The target is a DUF302 domain-containing protein from Actinomycetota.

Target sequence: MAFYKTVQKSLDDTRTAITESLKNSGFGILTEIDVSATIKSKIGVERDPLIILGACNPRLANDALNKDIGFALLMPCNVVLSEDGDGTKISIIDPHDLINDAEMQPLADEAAGLLKTALDKTE

Starting binder, a 72-residue minibinder: SDSEEELIEFFIELLIDIFEEAEEETDNEGLKEYFRDQIDYLEDALENGYEDLEEILFKNSAFAIIFAKFFS

A model of the two together, with the target as the first chain:
């Protein structure tokens, strides 16, 4: 499942807004992939704008890695920006979909809460 | 387009290989289940198609990173 919201901003303005909201919740952006631009540049195919941000809260990430290094394959958390009419749809992975380990549920709860707060505060 | 579809399928196959190796190597049952579920999803996407690229990328952080590195 995912948290998602559509805002009435351009994709670039939305990227700026969600980045600030994530920062305020303790999540920095480690990676940014402009998927539509990459596809156009490399194979000449046009598609609707699509950007993926990789968001990371370092303490929560370190806690997960200390439990099992295999969690590195699930990081950073994807934040997807895509067109939705004249606005931009923000989609954020729910950490509970990535973490099935019962001992890890408090970590998933904390990460989900912080990500949802960031999304809720992005207008 | 045919070119975009072929590119996506190449990365899906690559990602399946990565998750198969990861599933085999981890002793964490939750991660094994996650990797198996992702393999099943990706195999279904190859066989039956997918609705959009966003959904594939959304569920697979490794796909997004590998995609970016391949084109860097």
């Amino acid at each position: 499942m995912a948290f998602y919201k559509t805002v009435q901003k351009s994709l670039d303005d939305t990227r700026t807004a969600i980045t600030e909201s994530l920062k305020n919740s303790g999540f920095g952006i480690l990676t940014e992939i402009d998927v539509s631009a990459t596809i156009k540049s490399k194979i000449g195919v046009e598609r609707d704008p699509l950007i993926i941000l990789g968001a990371c809260n370092p303490r929560l990430a370190n806690d997960a890695l200390n439990k099992d290094i295999g969690f590195a394959l699930l990081m950073p958390c994807n934040v997807v920006l895509s067109e939705d009419g004249d606005g931009t749809k923000i989609s954020i992975i729910d950490p509970h979909d990535l973490i099935n380990d019962a001992e890890m549920q408090p970590l998933a709860d904390e990460a989900a809460g912080l990500l949802k707060t960031a999304l809720d505060k992005t207008e | 387009s045919d070119s975009e579809e072929e590119l996506i399928e190449f990365f899906i196959e690559l990602l399946i290989d990565i998750f198969e190796e990861a599933e085999e190597e981890t002793d964490n049952e939750g991660l094994k289940e996650y990797f198996r579920d992702q393999i099943d999803y990706l195999e279904d996407a190859l066989e039956n198609g997918y609705e959009d690229l966003e959904e594939i990328l959304f569920k697979n952080s490794a796909f997004a990173i590998i995609f970016a590195k391949f084109f860097s």

Every structure and outcome below is computed from a structural model, so the effects are plausible predictions that have not been measured.

Problem: What do the swaps Glu4Gly/Leu31Ile, in the binder's first and second helices, do to the starting design?

Solution: The predicted effect is negative, so the starting design remains the parent sequence, the one on which new variants are built. Neither version has a reliable position on the target, leaving no contacts to compare. Flexible glycine and beta-branched isoleucine both favor helices less than the residues they replace, which may contribute.

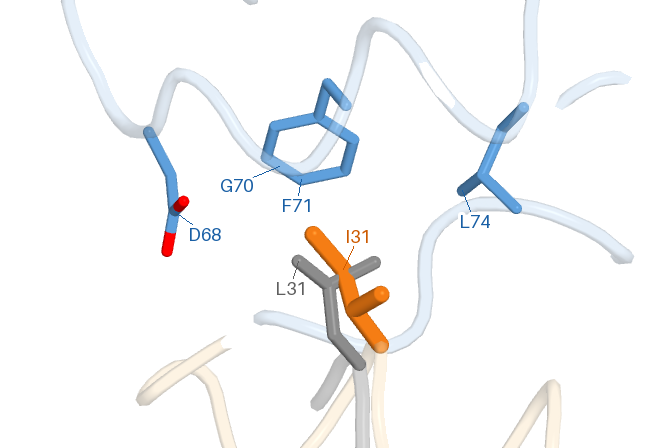
Leu31Ile, with the old side chain in gray, the new one in orange, and target Asp68, Gly70, Phe71 and Leu74 in blue. Only one of the repeated predictions is pictured each time, with dashes for its possible hydrogen bonds; the text counts only contacts that most of the models share.

Problem: How does the binder respond to Leu7Val/Leu31Lys, in the same two helices?

Solution: This variant is less likely to bind, by the model, and its placement is still uncertain. One leucine shrinks and the other gives way to a positive charge, so lost hydrophobic packing is a possible cause.

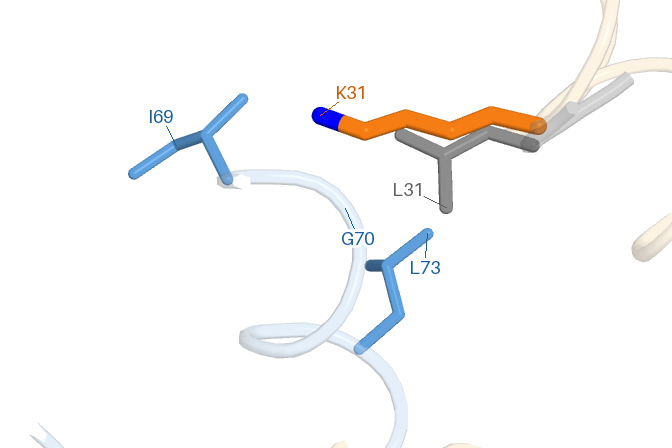
Leu31Lys near target Ile69, Gly70 and Leu73, with the old binder laid onto the new pose.

Problem: What about Ser1Lys/Phe67Ser, at the binder's N-terminus and in its fourth helix?

Solution: The pair has a negative predicted effect. Serine at 67 leaves a small hydroxyl group where a large aromatic ring stood, but without a dependable pose, contacts cannot say which swap matters.

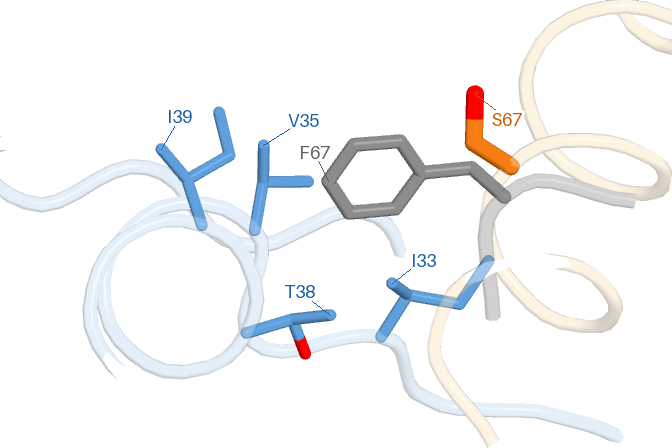
Phe67Ser beside target Ile33, Val35, Thr38 and Ile39.

Problem: Ala22Val/Leu53Ala/Asn60Asp alters the binder's first helix, third helix and a loop. How does it fare?

Solution: By the model, it is less likely to bind than the parent sequence. It adds branching at 22, trims a hydrophobic side chain at 53 and puts a negative charge at 60. The complex is too uncertain to separate these effects.

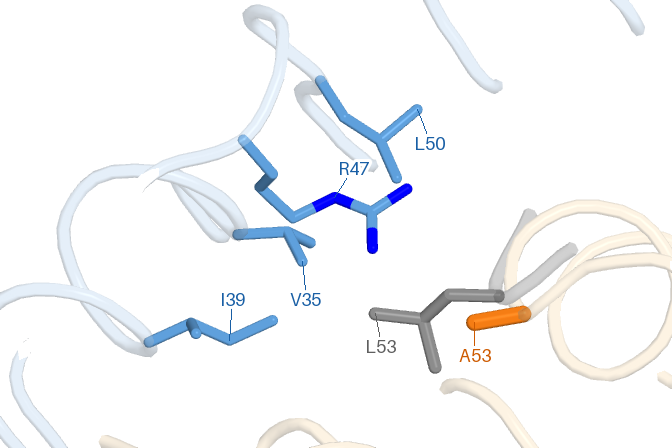
Leu53Ala with target Val35, Ile39, Arg47 and Leu50.

Problem: What does Glu4Leu do on its own in the binder's first helix?

Solution: The predicted effect is neutral, and the swap is not kept. The variant does take up a defined position, with Leu4 resting against target Ile39 and Ile43. Leucine is a natural chemical match for these two helical isoleucines, yet the contact brings no clear overall gain.

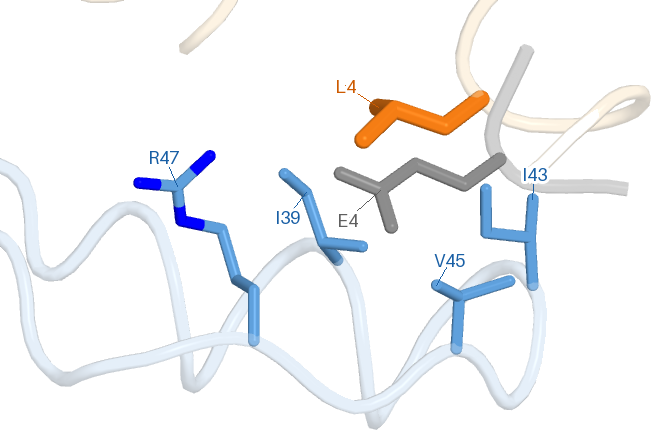
Glu4Leu alongside target Ile39, Ile43, Val45 and Arg47.

Problem: How does Ser3Ala/Glu4Asp/Glu33Asp, across the binder's first two helices, compare with the parent sequence?

Solution: Its predicted effect is negative, with no trustworthy contacts to explain it. Both acidic positions keep their charge while losing a carbon. Aspartate reaches less far than glutamate and forms helices less readily, either of which could matter.

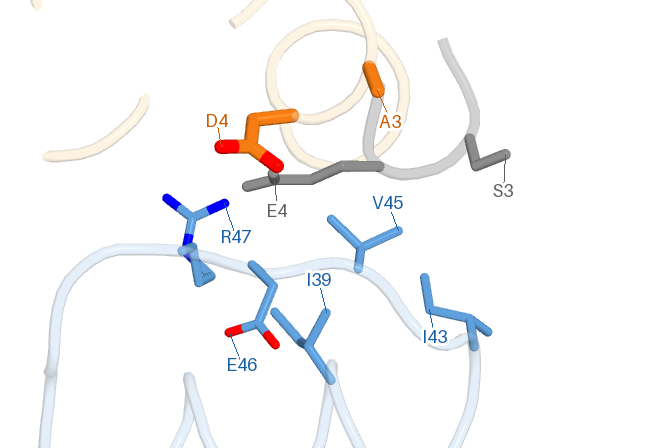
Glu4Asp and Ser3Ala with target Ile39, Ile43, Val45, Glu46 and Arg47.

Problem: What comes of Ala22Ser/Gly30Leu/Ala64Met, in the binder's first, second and fourth helices?

Solution: Binding becomes less likely, by the model. Position 22 turns polar, while two very small residues become bulky and hydrophobic. Crowding is conceivable, although the binder's placement is too unsettled to show it.

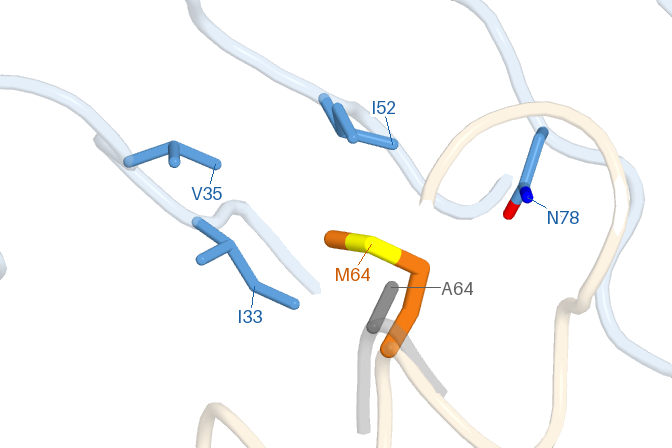
Ala64Met near target Ile33, Val35, Ile52 and Asn78.

Problem: And Ser3Asp/Ala22Leu/Leu31Glu, with two swaps in the binder's first helix and one in its second?

Solution: Here the predicted effect is negative. An already acidic binder gains two more negative charges, one at the cost of a leucine, along with extra bulk at 22. No reliable pose emerges, so the cause stays open.

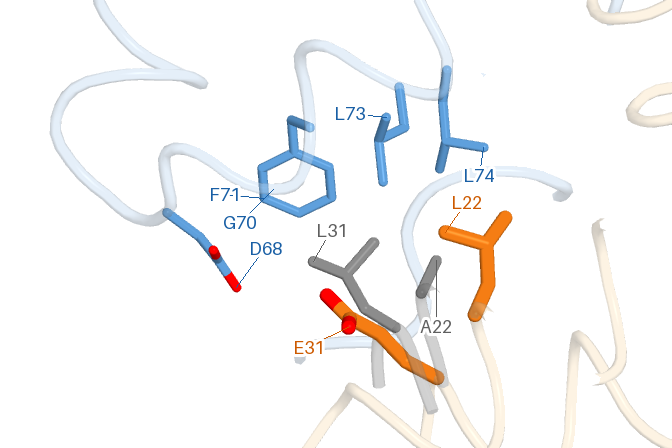
Leu31Glu and Ala22Leu with target Asp68, Gly70, Phe71, Leu73 and Leu74.

Problem: What happens with Phe67Gln alone, in the binder's fourth helix?

Solution: The model makes this variant less likely to bind. There are no dependable contacts to inspect, but the loss belongs to a single swap. Glutamine is comfortable in helices, which suggests that the missing hydrophobic ring is what matters.

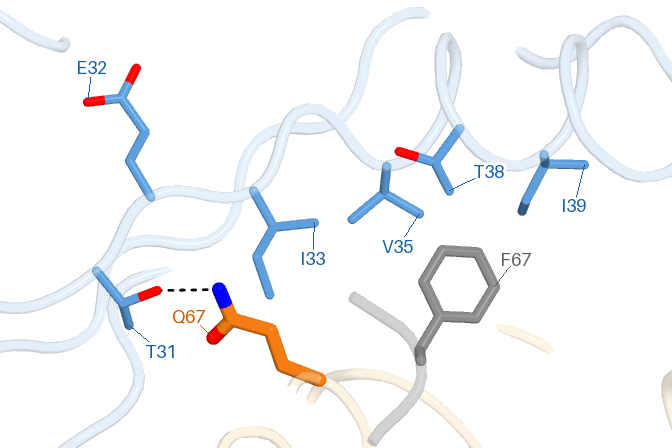
Phe67Gln beside target Thr31, Glu32, Ile33, Val35, Thr38 and Ile39.

Problem: Where does Gly30Tyr/Glu33Asn/Ile65Glu leave the binder?

Solution: The predicted effect is roughly nil, and the parent sequence stands. The second helix gains a ring and loses a charge, while the fourth trades a hydrophobic residue for an acid. With the pose unresolved, these could be small effects or opposing ones.

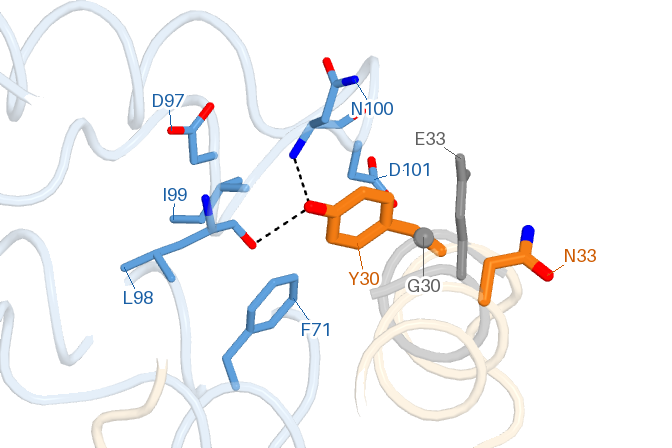
Gly30Tyr and Glu33Asn with target Phe71, Asp97, Leu98, Ile99, Asn100 and Asp101.

Problem: What is the effect of Phe71Thr, near the end of the binder's fourth helix?

Solution: This variant is about as likely to bind as the parent sequence, by the model, and is not carried forward. The parent sequence offers no firm contacts for comparison, but the new Thr71 lies against target Thr38 and Lys42 and makes a backbone hydrogen bond to that lysine. Such a bond need not depend on the side chain.

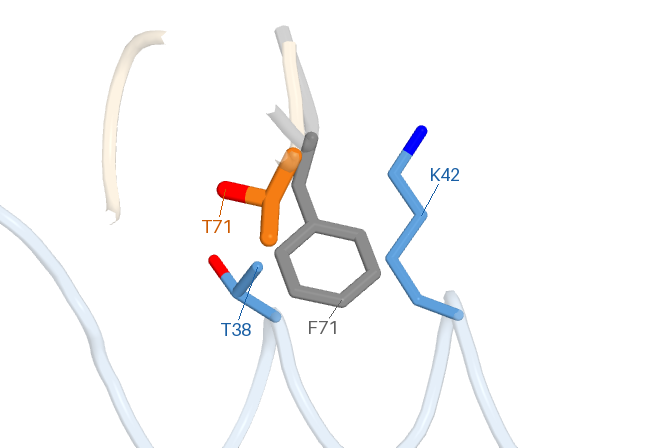
The binder's Phe71Thr next to target Thr38 and Lys42.

Problem: Glu54Arg reverses a charge in the binder's third helix. What follows?

Solution: The reversal has a negative predicted effect. Arginine is longer as well as oppositely charged, so either crowding or repulsion from a basic residue such as target Arg47 is possible. Neither version is placed firmly enough to tell.

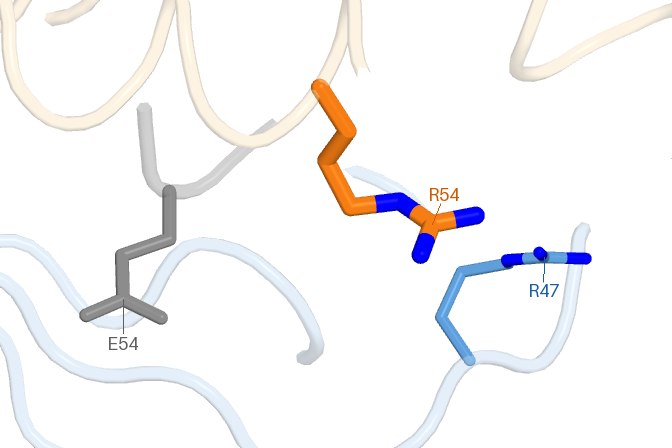
Glu54Arg and target Arg47, with the old binder laid onto the new pose.

Problem: How does Phe58Leu/Ser61Pro, in the binder's third and fourth helices, turn out?

Solution: The predicted effect is positive, and this variant becomes the parent sequence. The previously unsettled binder now has a defined position. Leu58 nestles against Val80, Ser91, Ile92 and Ile93 of the target, a largely hydrophobic surface formed mostly by strands, while Pro61 meets target Leu74 and Met75.

Leucine may fit that surface better than a broad, flat ring. Proline offers a compact nonpolar face and is usually tolerated at the start of a helix, where this one sits. Because the swaps arrive together, neither can take the credit alone.

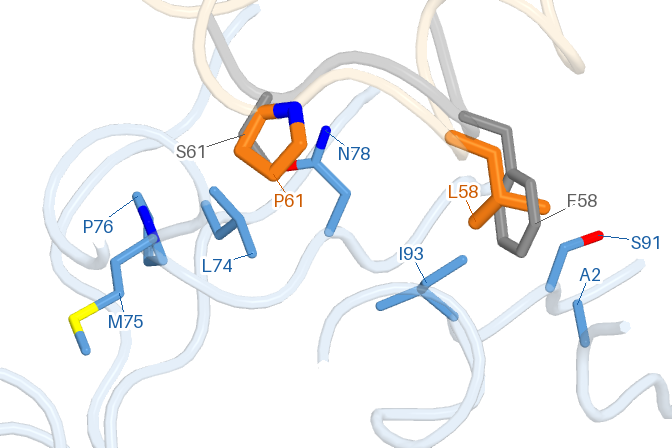
Phe58Leu and Ser61Pro with target Ala2, Leu74, Met75, Pro76, Asn78, Ser91 and Ile93.

Problem: What does Leu57Met, in the binder's third helix, do to this parent sequence?

Solution: It makes the design more likely to bind, by the model, and is kept. Like the leucine before it, Met57 contacts target Val35 and Ile52 and forms a backbone hydrogen bond to target Asn78. The unchanged partners do not explain the gain, though an unbranched, flexible methionine may settle between the two hydrophobic side chains more comfortably.

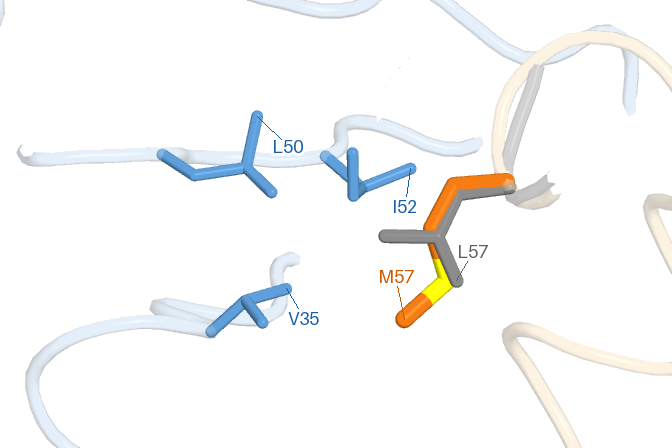
Leu57Met among target Val35, Leu50 and Ile52.

Problem: What results from Glu33Leu/Glu55Ile/Leu58Glu, in the binder's second and third helices?

Solution: The predicted effect is strongly negative, and the binder loses its defined position. In the parent sequence, Glu33 lies against target Asn100, Glu55 only grazes target Tyr4, and Leu58 sits among target Ala2, Val80, Ser91, Ile92 and Ile93. Burying a carboxylate in that mostly nonpolar patch would strip away its water with little in return. That makes Leu58Glu the leading suspect, although the other swaps may contribute.

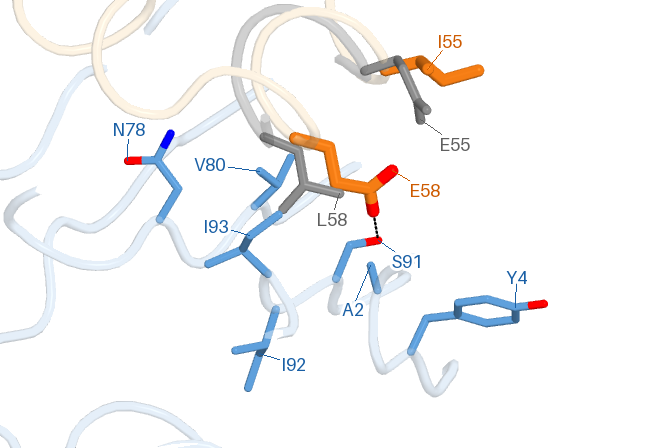
Leu58Glu and Glu55Ile with target Ala2, Tyr4, Asn78, Val80, Ser91, Ile92 and Ile93.

Problem: Glu4Leu/Phe19Tyr/Asn28His changes the binder's first helix and the loop after it. How does it compare?

Solution: By the model, this variant is more likely to bind, and all three swaps join the parent sequence. Glu4 had touched target Ile39 and formed a salt bridge with target Arg47. Leu4 gives up the bridge but covers a wider hydrophobic patch of target Ile39, Ile43 and Val45. His28 keeps the asparagine's contact with target Asp68 and adds target Phe71, a plausible partner for its ring, while its hydrogen bond moves from target Asp101 to Glu103.

Phe19 had only brushed target Leu73, and Tyr19 makes no lasting contact. Elsewhere, the binder's Glu33 leaves target Asn100. Glu4Leu alone was neutral in the starting design, so the gain may come from its companions or depend on the swaps already in place.

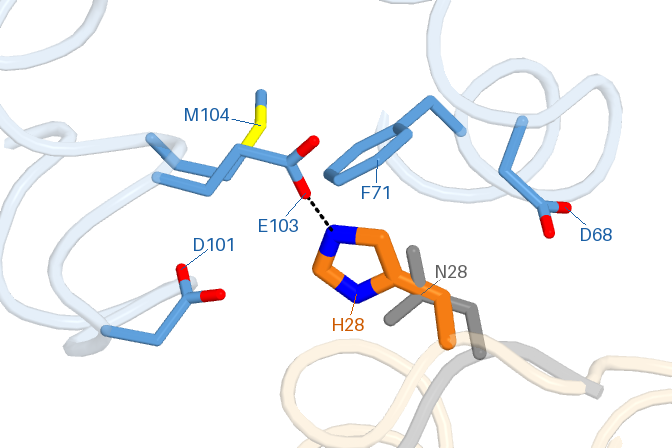
Asn28His with target Asp68, Phe71, Asp101, Glu103 and Met104.

Problem: What about Asp27Val/Phe67Met, in that same binder loop and the fourth helix?

Solution: The model finds binding much less likely, and the variant is dropped. Position 27 only skims target Asp68 as either residue. Phe67, however, spans target Ile33, Val35, Thr38 and Ile39, and Met67 retains only Val35.

New contacts appear between binder Leu7 and target Ile43, binder Leu31 and target Ile99, and binder Ala64 and target Ile52, without making up the loss. Asp27Val may play a part, but the serine, glutamine and methionine variants all fit the idea that position 67 needs a broad hydrophobic ring.

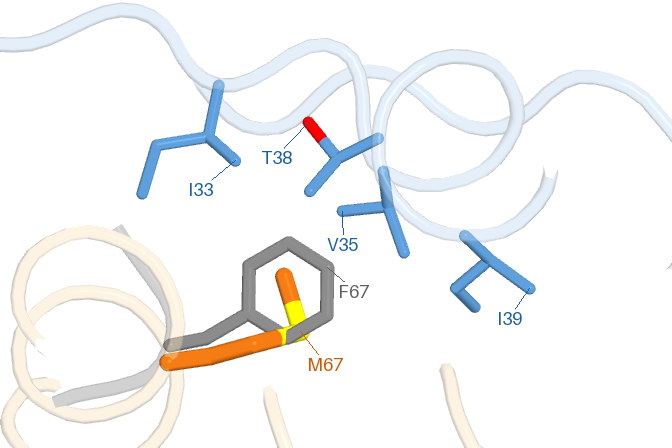
Phe67Met beside target Ile33, Val35, Thr38 and Ile39.

Problem: How does the binder take Leu31Ala/Ala62Gly, in its second and fourth helices?

Solution: The predicted effect is large and negative, with no reliable pose remaining. Leu31 had filled a site lined by target Asp68, Gly70, Phe71 and Leu74, which alanine is probably too short to occupy. Ala62 had only glancing contact with target Leu73, but glycine there could loosen the helix. The isoleucine, lysine and glutamate variants at 31 also did worse, suggesting that leucine's shape and hydrophobicity both count, though each came with other swaps.

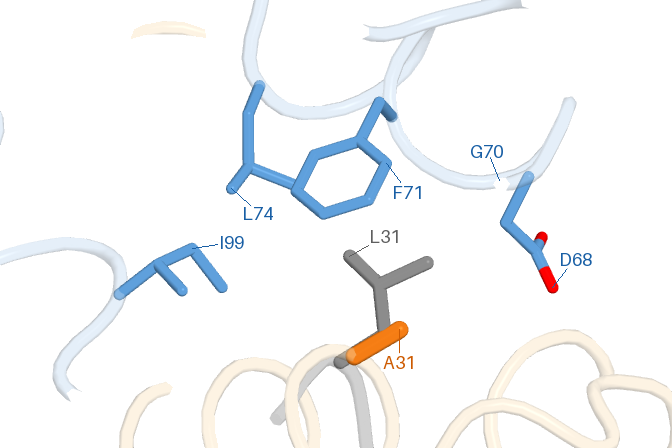
Leu31Ala with target Asp68, Gly70, Phe71, Leu74 and Ile99, the variant laid onto the earlier design's pose.

Problem: What happens with Phe10Glu/Glu51Tyr/Ala64Thr, in the binder's first helix, a loop and the fourth helix?

Solution: Together they have a positive predicted effect and are carried forward. Positions 10 and 51 make no persistent target contact before or after. Ala64 had scarcely reached target Ile33, Ile52 and Asn78, whereas Thr64 presses against Ile52 and hydrogen bonds to Asn78. The binder's Pro61 also gains target Pro76, while its Leu53 loses target Leu50.

Threonine's methyl and hydroxyl groups seem well suited to this mixed site. It is the most visible explanation for the gain, but the other two swaps could act through the binder's own fold.

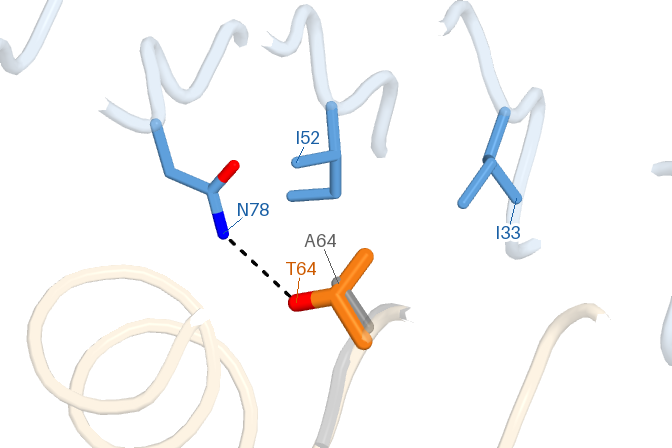
Ala64Thr with target Ile33, Ile52 and Asn78.

That variant is the best design overall. It carries Glu4Leu/Phe10Glu/Phe19Tyr/Asn28His/Glu51Tyr/Leu57Met/Phe58Leu/Ser61Pro/Ala64Thr, has a confidently predicted interface and is far more likely to bind than the starting design, by the model.

Final binder: SDSLEELIEEFIELLIDIYEEAEEETDHEGLKEYFRDQIDYLEDALENGYYDLEEIMLKNPAFTIIFAKFFS

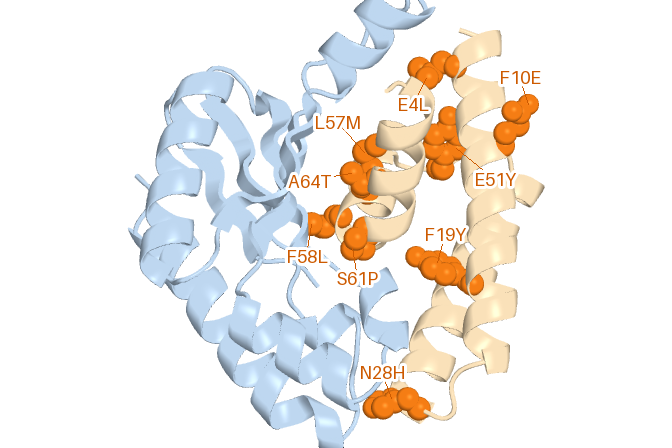
The whole final complex, with the target in pale blue, the binder in pale orange and the side chains that differ from the start as orange spheres.

For this target, the predictions favor a broad hydrophobic interface with a few well-placed hydrogen bonds. Where the binder's third and fourth helices meet, they favor a flexible methionine at 57 against target Val35 and Ile52, leucine at 58 against target Val80 and Ser91 through Ile93, and proline at 61 against target Leu74 through Pro76. Threonine suits binder position 64, where it touches target Ile52 and joins Met57 in hydrogen bonding to target Asn78. Phenylalanine is preferred at 67, covering target Ile33, Val35, Thr38 and Ile39.

The target's helical stretch from Gly70 to Leu74 is met by the binder's hydrophobic Ile18, Leu31, Tyr34 and Phe35. At its polar edge, binder Thr26 and His28 hydrogen bond to target Asp68 and Glu103, respectively. The binder's Leu4 adds nonpolar cover for target Ile39 and Ile43.

The predictions argue against replacing the binder's ring at 67, shrinking or charging its Leu31, putting an acid at 58, or placing arginine at 54, where glutamate lies against target Leu50 and Val80. The preferences at 54, 57 and 67 have support from single swaps, while the others are inferred from contacts and from swaps made together.